Student: The target is an ester cyclase from an Anaerolineae bacterium, possibly a single domain of it: MTIDQHKIIVERLFKKLWLQGDLAVVDEWVAADYVLHSSLFPADCWGLKQAVTLLRDAFPAFGGRVDDVIAAGDRVACRWIRYSLHDGEFMDVAATGREVTIKGMTIYRLDHHKVVEEWLEIDLFDLMRQIGAISLPE

The starting design is an 84-residue minibinder: MKRERLSDEEFAKLMKELFKEAVKEVPNFKEKFVKALEDYSYDLMKKLYKPFEEDLKENPELRREYFRMISKNPNILLEIIEKV

Computed backbone of the complex, before any changes:
Amino acid sequence: MTIDQHKIIVERLFKKLWLQGDLAVVDEWVAADYVLHSSLFPADCWGLKQAVTLLRDAFPAFGGRVDDVIAAGDRVACRWIRYSLHDGEFMDVAATGREVTIKGMTIYRLDHHKVVEEWLEIDLFDLMRQIGAISLPE
Amino acid sequence: MKRERLSDEEFAKLMKELFKEAVKEVPNFKEKFVKALEDYSYDLMKKLYKPFEEDLKENPELRREYFRMISKNPNILLEIIEKV
């Protein structure tokens, strides 16, 4: 796959699945034997659908973008930003109504134009700081 | 205390007035806004809400519902703007 094809897949997944919550995208673009590596969610396609649903319930997104798409072989890495509202309970923190910026990095492994494996890293410390759950030392 | 959300009717009324003003200020506002929602283009959408940016800042309940609608029910915004 070309770098442009990798960028299209990553941007489409980010927009349609993660931001817009179109769960049918999982059945279409994610392999049945997919493995998700994350600290928060189950490791399979059901876990991916749960991750999308939980994130959208707590932090409905009103925008975002994918930056720094880097591809090598069957791997694609990206840095992303999600603009959201804290509108539901998350990790025992009730909705604050605050606008938050959720940032992260993801590595995808692709096979035959489907995602077969994903490493998802969300900057949870910064997110928890933005919703008032933790503080940085001054 | 229990409820801080606008009803759908209250939201529609307030947003309709803001969209009416934006249509006057931005050429082809309706078509551009529909495209921004369909493309989920935050940068374009951010430019398009400038005509009512201060109204949203001064009405946190409306601003919060606006962003929630973009995420969860963008078709409501499409219905509102169609009537403008």

Where do the two meet?

Tutor: Every structure and outcome here is a computational prediction, and none comes from an assay. The site includes the target's P60, A61, F62, G63 and Y83, with K15, L19 and Q20 along one stretch and L85, D87 and E99 along another. The binder presents Y40 from a loop and Y42 from its third helix. Its fifth helix lays F67 and I70 against the target's F62, while R63 and R68 form salt bridges with the target's E99 and D87.

Student: What does V34->E + E58->K do? These binder positions lie in the second and fourth helices, with no steady target contact.

Tutor: It outperforms the starting design in silico, so both substitutions enter the parent sequence, the best design so far. Neither new residue engages the target, although the binder's Y40 now also rests against the target's A61. The altered surface charges may help the binder settle, but their separate effects are unknown.

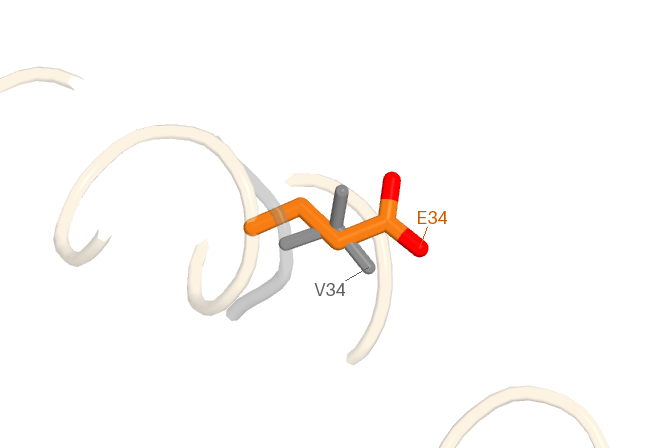
V34->E, with no target residue near enough to draw; close-ups show old side chains in gray, new ones in orange and target residues in blue. Only one of the repeated predictions is pictured each time, with dashes for its possible hydrogen bonds; the discussion ignores those that don't recur across predictions.

Student: And S71->Y + K72->W, in the fifth helix? S71 sits against the target's P60 and A61 and hydrogen-bonds with R56 and A61, while K72 only grazes R56, D57 and P60.

Tutor: That design scores far below the parent sequence, and its placement on the target becomes uncertain. Serine fits close to the target's backbone, where large rings probably lack room, though either substitution could be responsible.

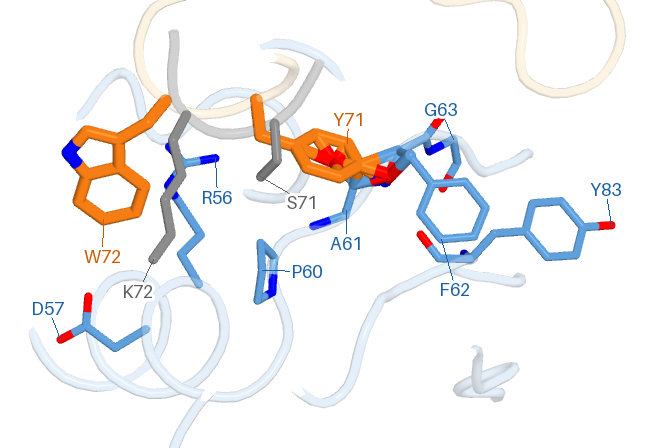
S71->Y + K72->W beside target residues R56, D57, P60, A61, F62 and Y83.

Student: How about Y42->F + F67->N? The binder's Y42 lies against the target's F62 and Y83, and F67 against F62 and E99.

Tutor: The pair is predicted to weaken binding sharply, leaving no reliable binding mode. Small, polar asparagine would cover the target's F62 poorly, but the tyrosine hydroxyl disappears at the same time.

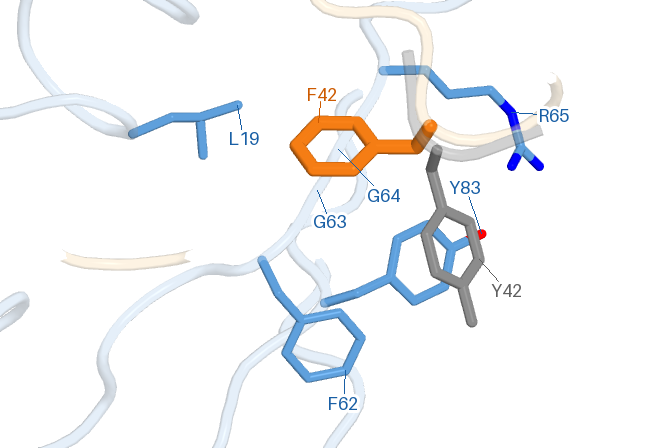
Y42->F, overlaid on the earlier design's pose, near target residues F62, G63, G64 and Y83.

Student: What about R5->Q + Y42->K? The binder's R5, in a loop, forms a salt bridge with the target's D87, and Y42 meets F62 and Y83.

Tutor: It underperforms badly in silico, with no trustworthy arrangement of the complex. Glutamine gives up the charge pairing, and lysine puts a flexible, charged chain beside aromatic rings. Both could contribute.

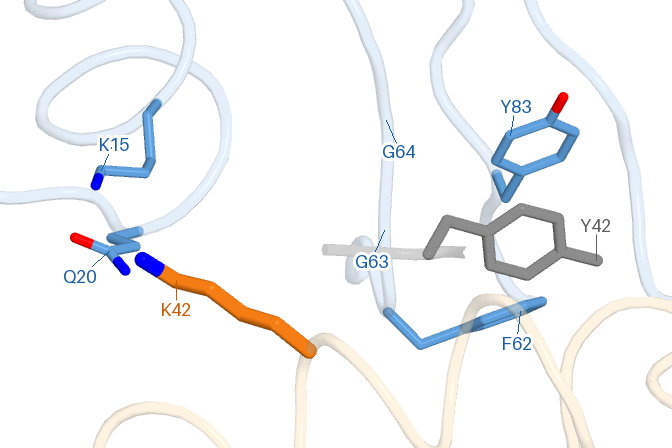
Y42->K, overlaid on the earlier design's pose, with target residues including F62, G63 and Y83.

Student: What happens with L14->E, at a first-helix position that makes no lasting target contact?

Tutor: It scores below the parent sequence. The glutamate stays off the target too, so contacts offer no explanation. Leucine may support the binder's own packing in a way a charged group cannot.

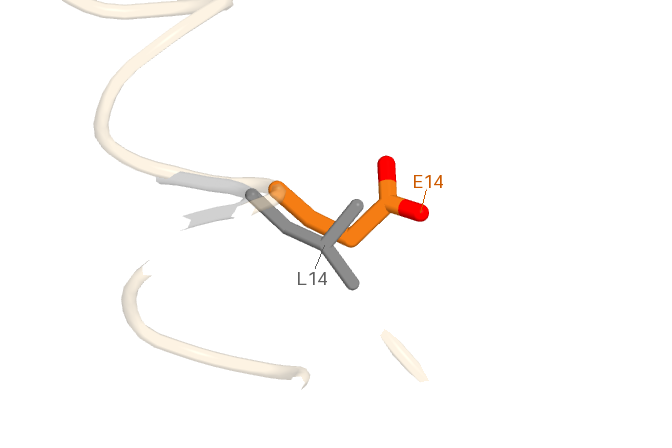
L14->E, with no target residue close enough to show.

Student: Suppose Y42->F comes alone, at the position touching the target's F62 and Y83.

Tutor: It is predicted to weaken binding. Phenylalanine still lies against the target's F62 and touches G63, but the Y83 contact is gone. The hydroxyl seems to help seat the ring. The loss is milder than with F67->N included, which suggests that the binder's F67 matters too.

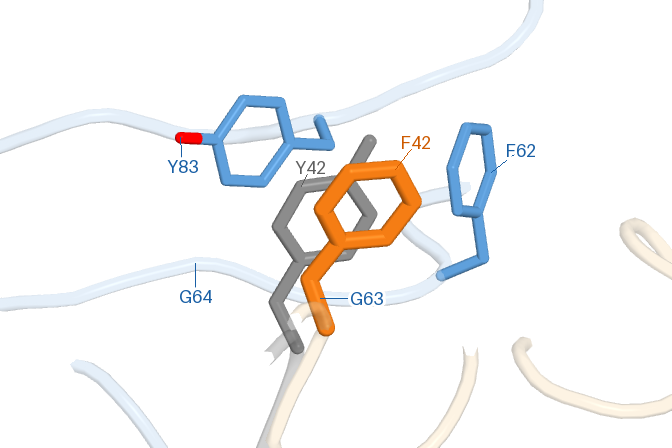
Y42->F among target residues F62, G63, G64 and Y83.

Student: And L14->E + R68->K? The binder's L14 is off the interface, while R68 pairs with the target's D87.

Tutor: This design underperforms the parent sequence in silico. Lysine keeps the salt bridge with D87, and E14 again has no steady partner on the target. Since L14->E is unfavorable by itself, the drop cannot be pinned on lysine.

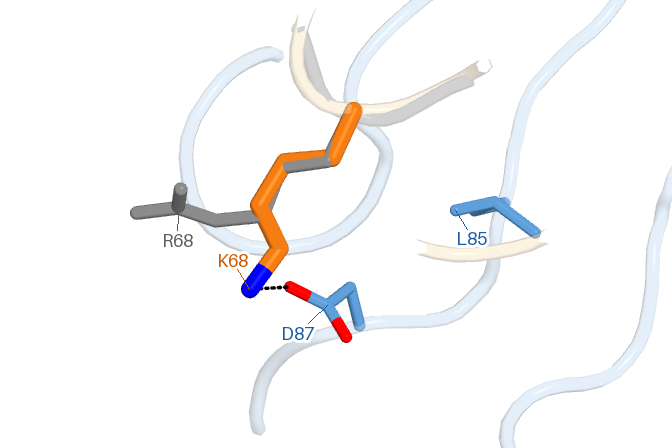
R68->K next to the target's L85 and D87.

Student: How does F67->T + R68->H fare? These fifth-helix neighbors contact the target's F62 and E99, and its D87, respectively.

Tutor: Far below the parent sequence, with the binder's position unresolved. Threonine offers much less nonpolar surface than phenylalanine, and histidine is shorter than arginine and mostly uncharged. The packing and the salt bridge may therefore fail together.

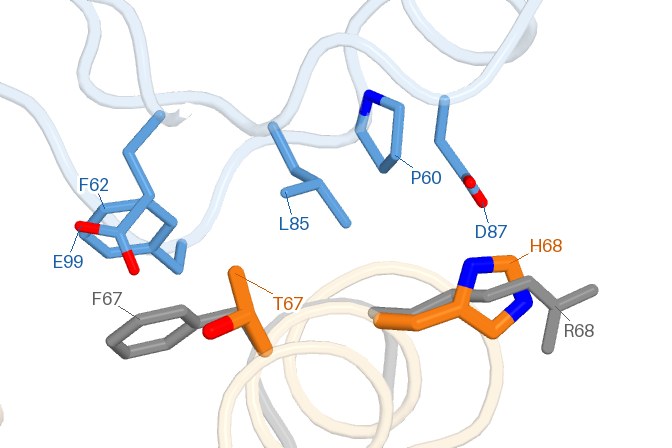
F67->T + R68->H facing target residues P60, F62, L85, D87 and E99.

Student: What of E38->V + Y42->R? The binder's E38, in the second helix, just brushes the target's K15 and Q20, and Y42 rests on F62 and Y83.

Tutor: Predicted binding weakens greatly, and no dependable complex emerges. Arginine has a flat end, but its charge probably suits this aromatic patch poorly. A contribution from the valine cannot be excluded.

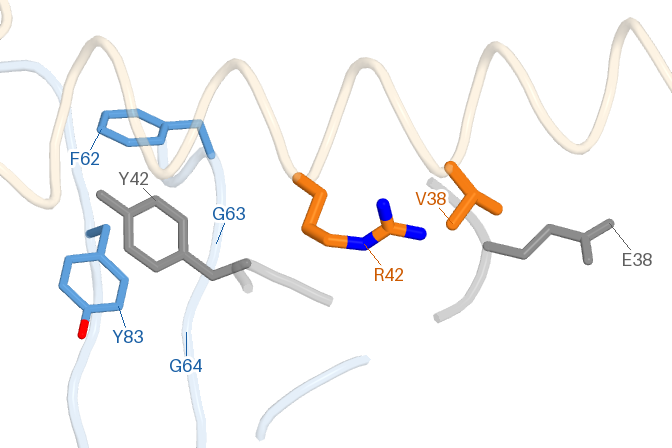
Y42->R + E38->V, overlaid on the earlier design's pose, near target residues F62, G63, G64 and Y83.

Student: And F19->L + Y49->M, in the binder's first and third helices? Neither ring touches the target consistently.

Tutor: The design scores above the parent sequence, and both substitutions are carried forward. The new side chains also stay off the target. Elsewhere, the binder's D39 gains a salt bridge with the target's K15, while S71 loses its backbone hydrogen bond to the target's R56. Repacking within the binder may shift the interface, though neither substitution can be credited alone.

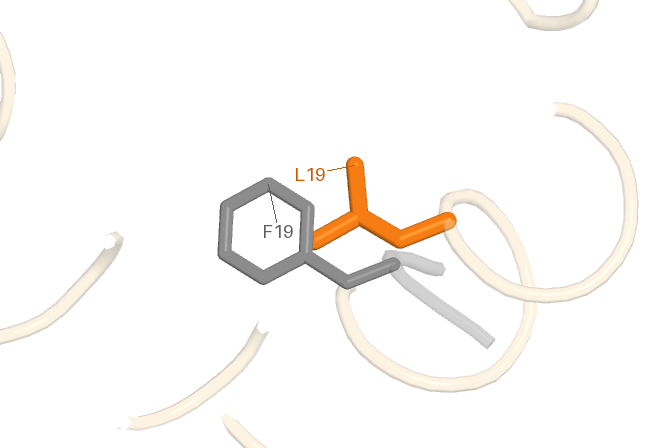
F19->L in the binder, with no target residue within drawing range.

Student: What does F67->M + R68->N give? F67 still meets the target's F62 and E99, and R68 now lies along L85 and D87 while keeping its salt bridge.

Tutor: It underperforms by a wide margin in silico, and how it would dock is unclear. Methionine is hydrophobic but lacks a ring's flat face, while asparagine has neither arginine's reach nor its charge. Either loss might explain the result.

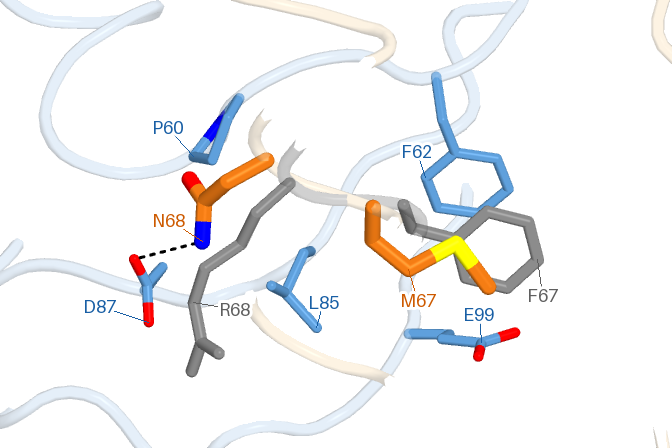
F67->M + R68->N with the target's P60, F62, L85, D87 and E99.

Student: How about Y42->Q alone, again opposite the target's F62 and Y83?

Tutor: It scores far below the parent sequence and has no convincing placement. This substitution isolates the position: glutamine can hydrogen-bond, yet costs much more than phenylalanine does. The ring is probably the main requirement, with the hydroxyl adding to the fit.

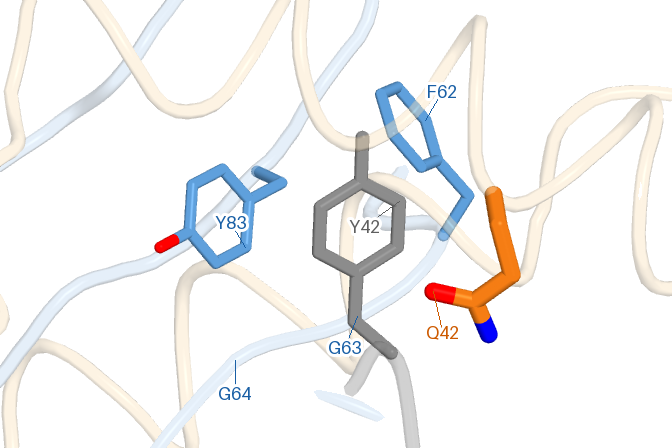
Y42->Q, overlaid on the earlier design's pose, beside target residues F62, G63, G64 and Y83.

Student: And Y40->F + R68->K? The binder's Y40 nestles among the target's L19, Q20, A61, F62 and G63, and R68 contacts L85 and D87.

Tutor: These are predicted to weaken binding severely, and the model cannot place the binder with assurance. Lysine preserves the salt bridge in an earlier design, so suspicion falls on the missing hydroxyl of Y40, a residue that hydrogen-bonds to the target's A61 backbone in the starting design. That remains an inference, since the parent sequence differs and Y40->F never appears alone.

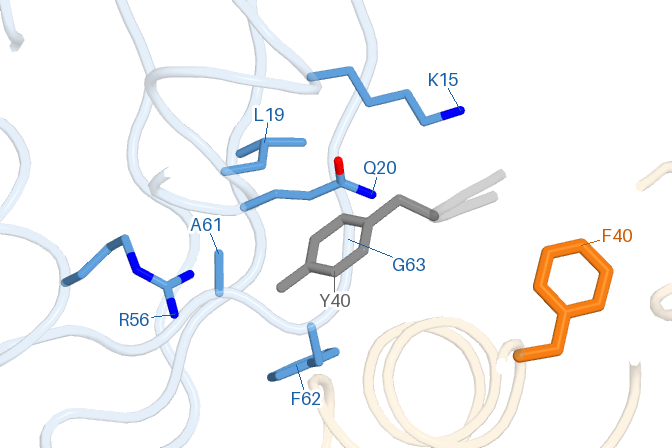
Y40->F, overlaid on the earlier design's pose, among target residues including L19, Q20, A61, F62 and G63.

Student: What about D39->E, in the second helix, where the aspartate forms a salt bridge with the target's K15?

Tutor: It scores about level with the parent sequence, which keeps D39. The longer glutamate only skims K15, and the binder's K72 loses contact with the target's P60. Apparently neither interaction contributes much.

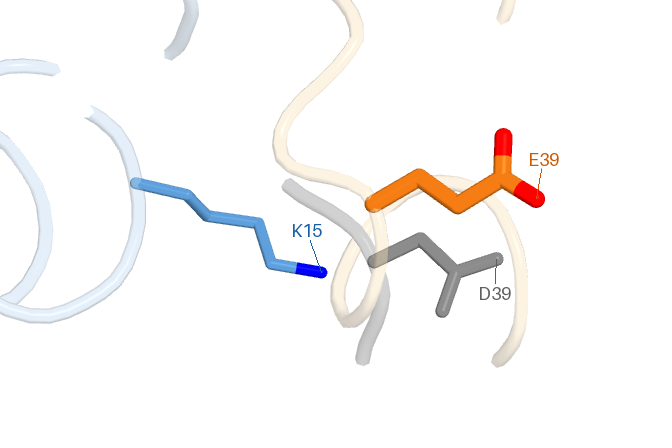
D39->E beside the target's K15.

Student: And N59->D, in a binder loop with no stable target contact?

Tutor: It is predicted to strengthen binding and joins the parent sequence. Aspartate makes no steady target contact either, so the interface doesn't explain the gain. Its charge might stabilize the loop leading into the fifth helix.

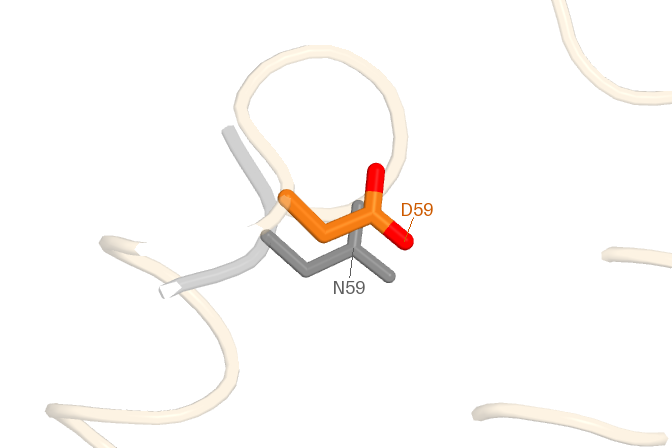
N59->D, with no target residue near enough to include.

Student: How does K16->Y do? This first-helix lysine has no regular contact with the target.

Tutor: The design is essentially unchanged in silico, and K16 stays. Tyrosine finds no steady partner on the target, so this position seems to tolerate quite different side chains.

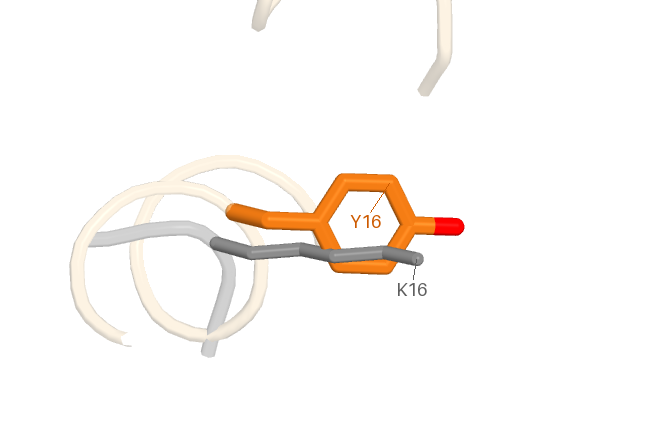
K16->Y, with no target residue close enough to draw.

Student: What about K47->E + E65->Q, in the third and fifth helices? Neither binder residue holds a contact with the target.

Tutor: The pair outperforms the parent sequence in silico, and both are kept. Neither replacement engages the target. A changed charge balance on these interface-bearing helices could help, but the contacts reveal no cause.

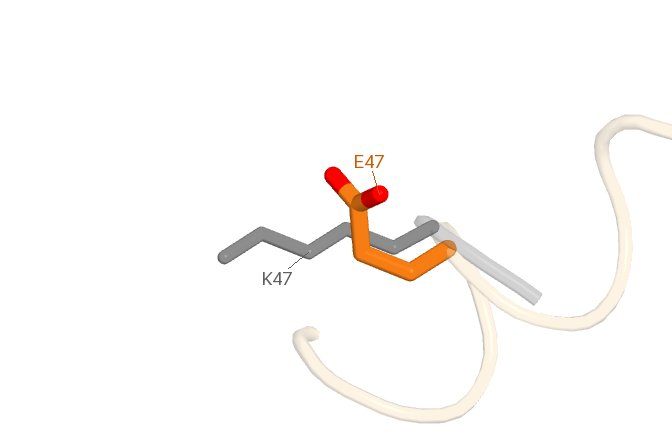
K47->E in the binder, with no target residue in range.

Student: And E25->K, at a first-helix position that also lacks a steady target contact?

Tutor: It scores below the parent sequence, so E25 remains. Lysine gains no lasting contact, and the reason is unclear. Reversing the charge may disturb interactions within the binder.

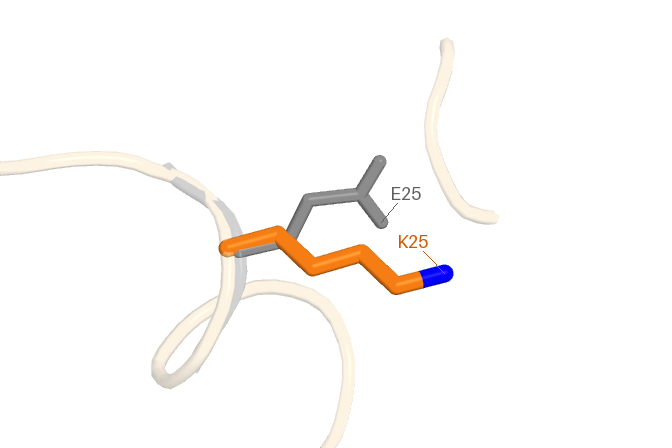
E25->K, with no target residue sufficiently close to show.

Student: Which design is best overall?

Tutor: The one carrying F19->L + V34->E + K47->E + Y49->M + E58->K + N59->D + E65->Q: MKRERLSDEEFAKLMKELLKEAVKEVPNFKEKFEKALEDYSYDLMKELMKPFEEDLKKDPELRRQYFRMISKNPNILLEIIEKV

It scores far above the starting design and has a confidently predicted interface, although none of its substituted residues steadily touches the target.

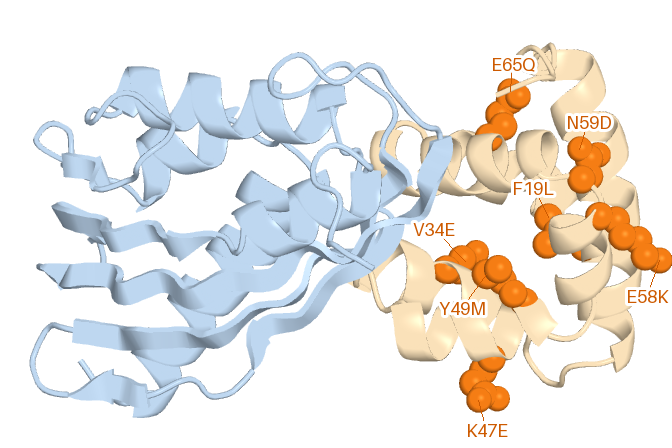
The final complex, with the target in pale blue, the binder in pale orange and side chains that differ from the start as orange spheres.

Student: So what does this target want from a binder?

Tutor: The predictions favor aromatic and hydrophobic cover for the target's F62, supplied by the binder's Y40, Y42, F67 and I70. Tyrosine at 42, which also reaches the target's Y83, has the clearest support. Y40 spans the target's L19, Q20 and A61 to G63, and in the final model its backbone hydrogen-bonds with that of G64. The evidence for keeping Y40, F67 and a small hydrogen-bonding S71 beside the target's P60 and A61 comes from paired substitutions.

Around that core, the models favor long, positive side chains: the binder's R63 pairs with the target's E99, and R68 with D87. The binder's R64 lies against the target's L85 and G97, and K72 against P60, though R63, R64 and I70 are never varied.

The predictions argue against losing the ring at binder position 42 or either tyrosine hydroxyl, replacing F67 and R68 together, crowding 71 and 72 with large rings, or introducing L14->E or E25->K. They favor preserving the contact residues and adjusting the scaffold around them.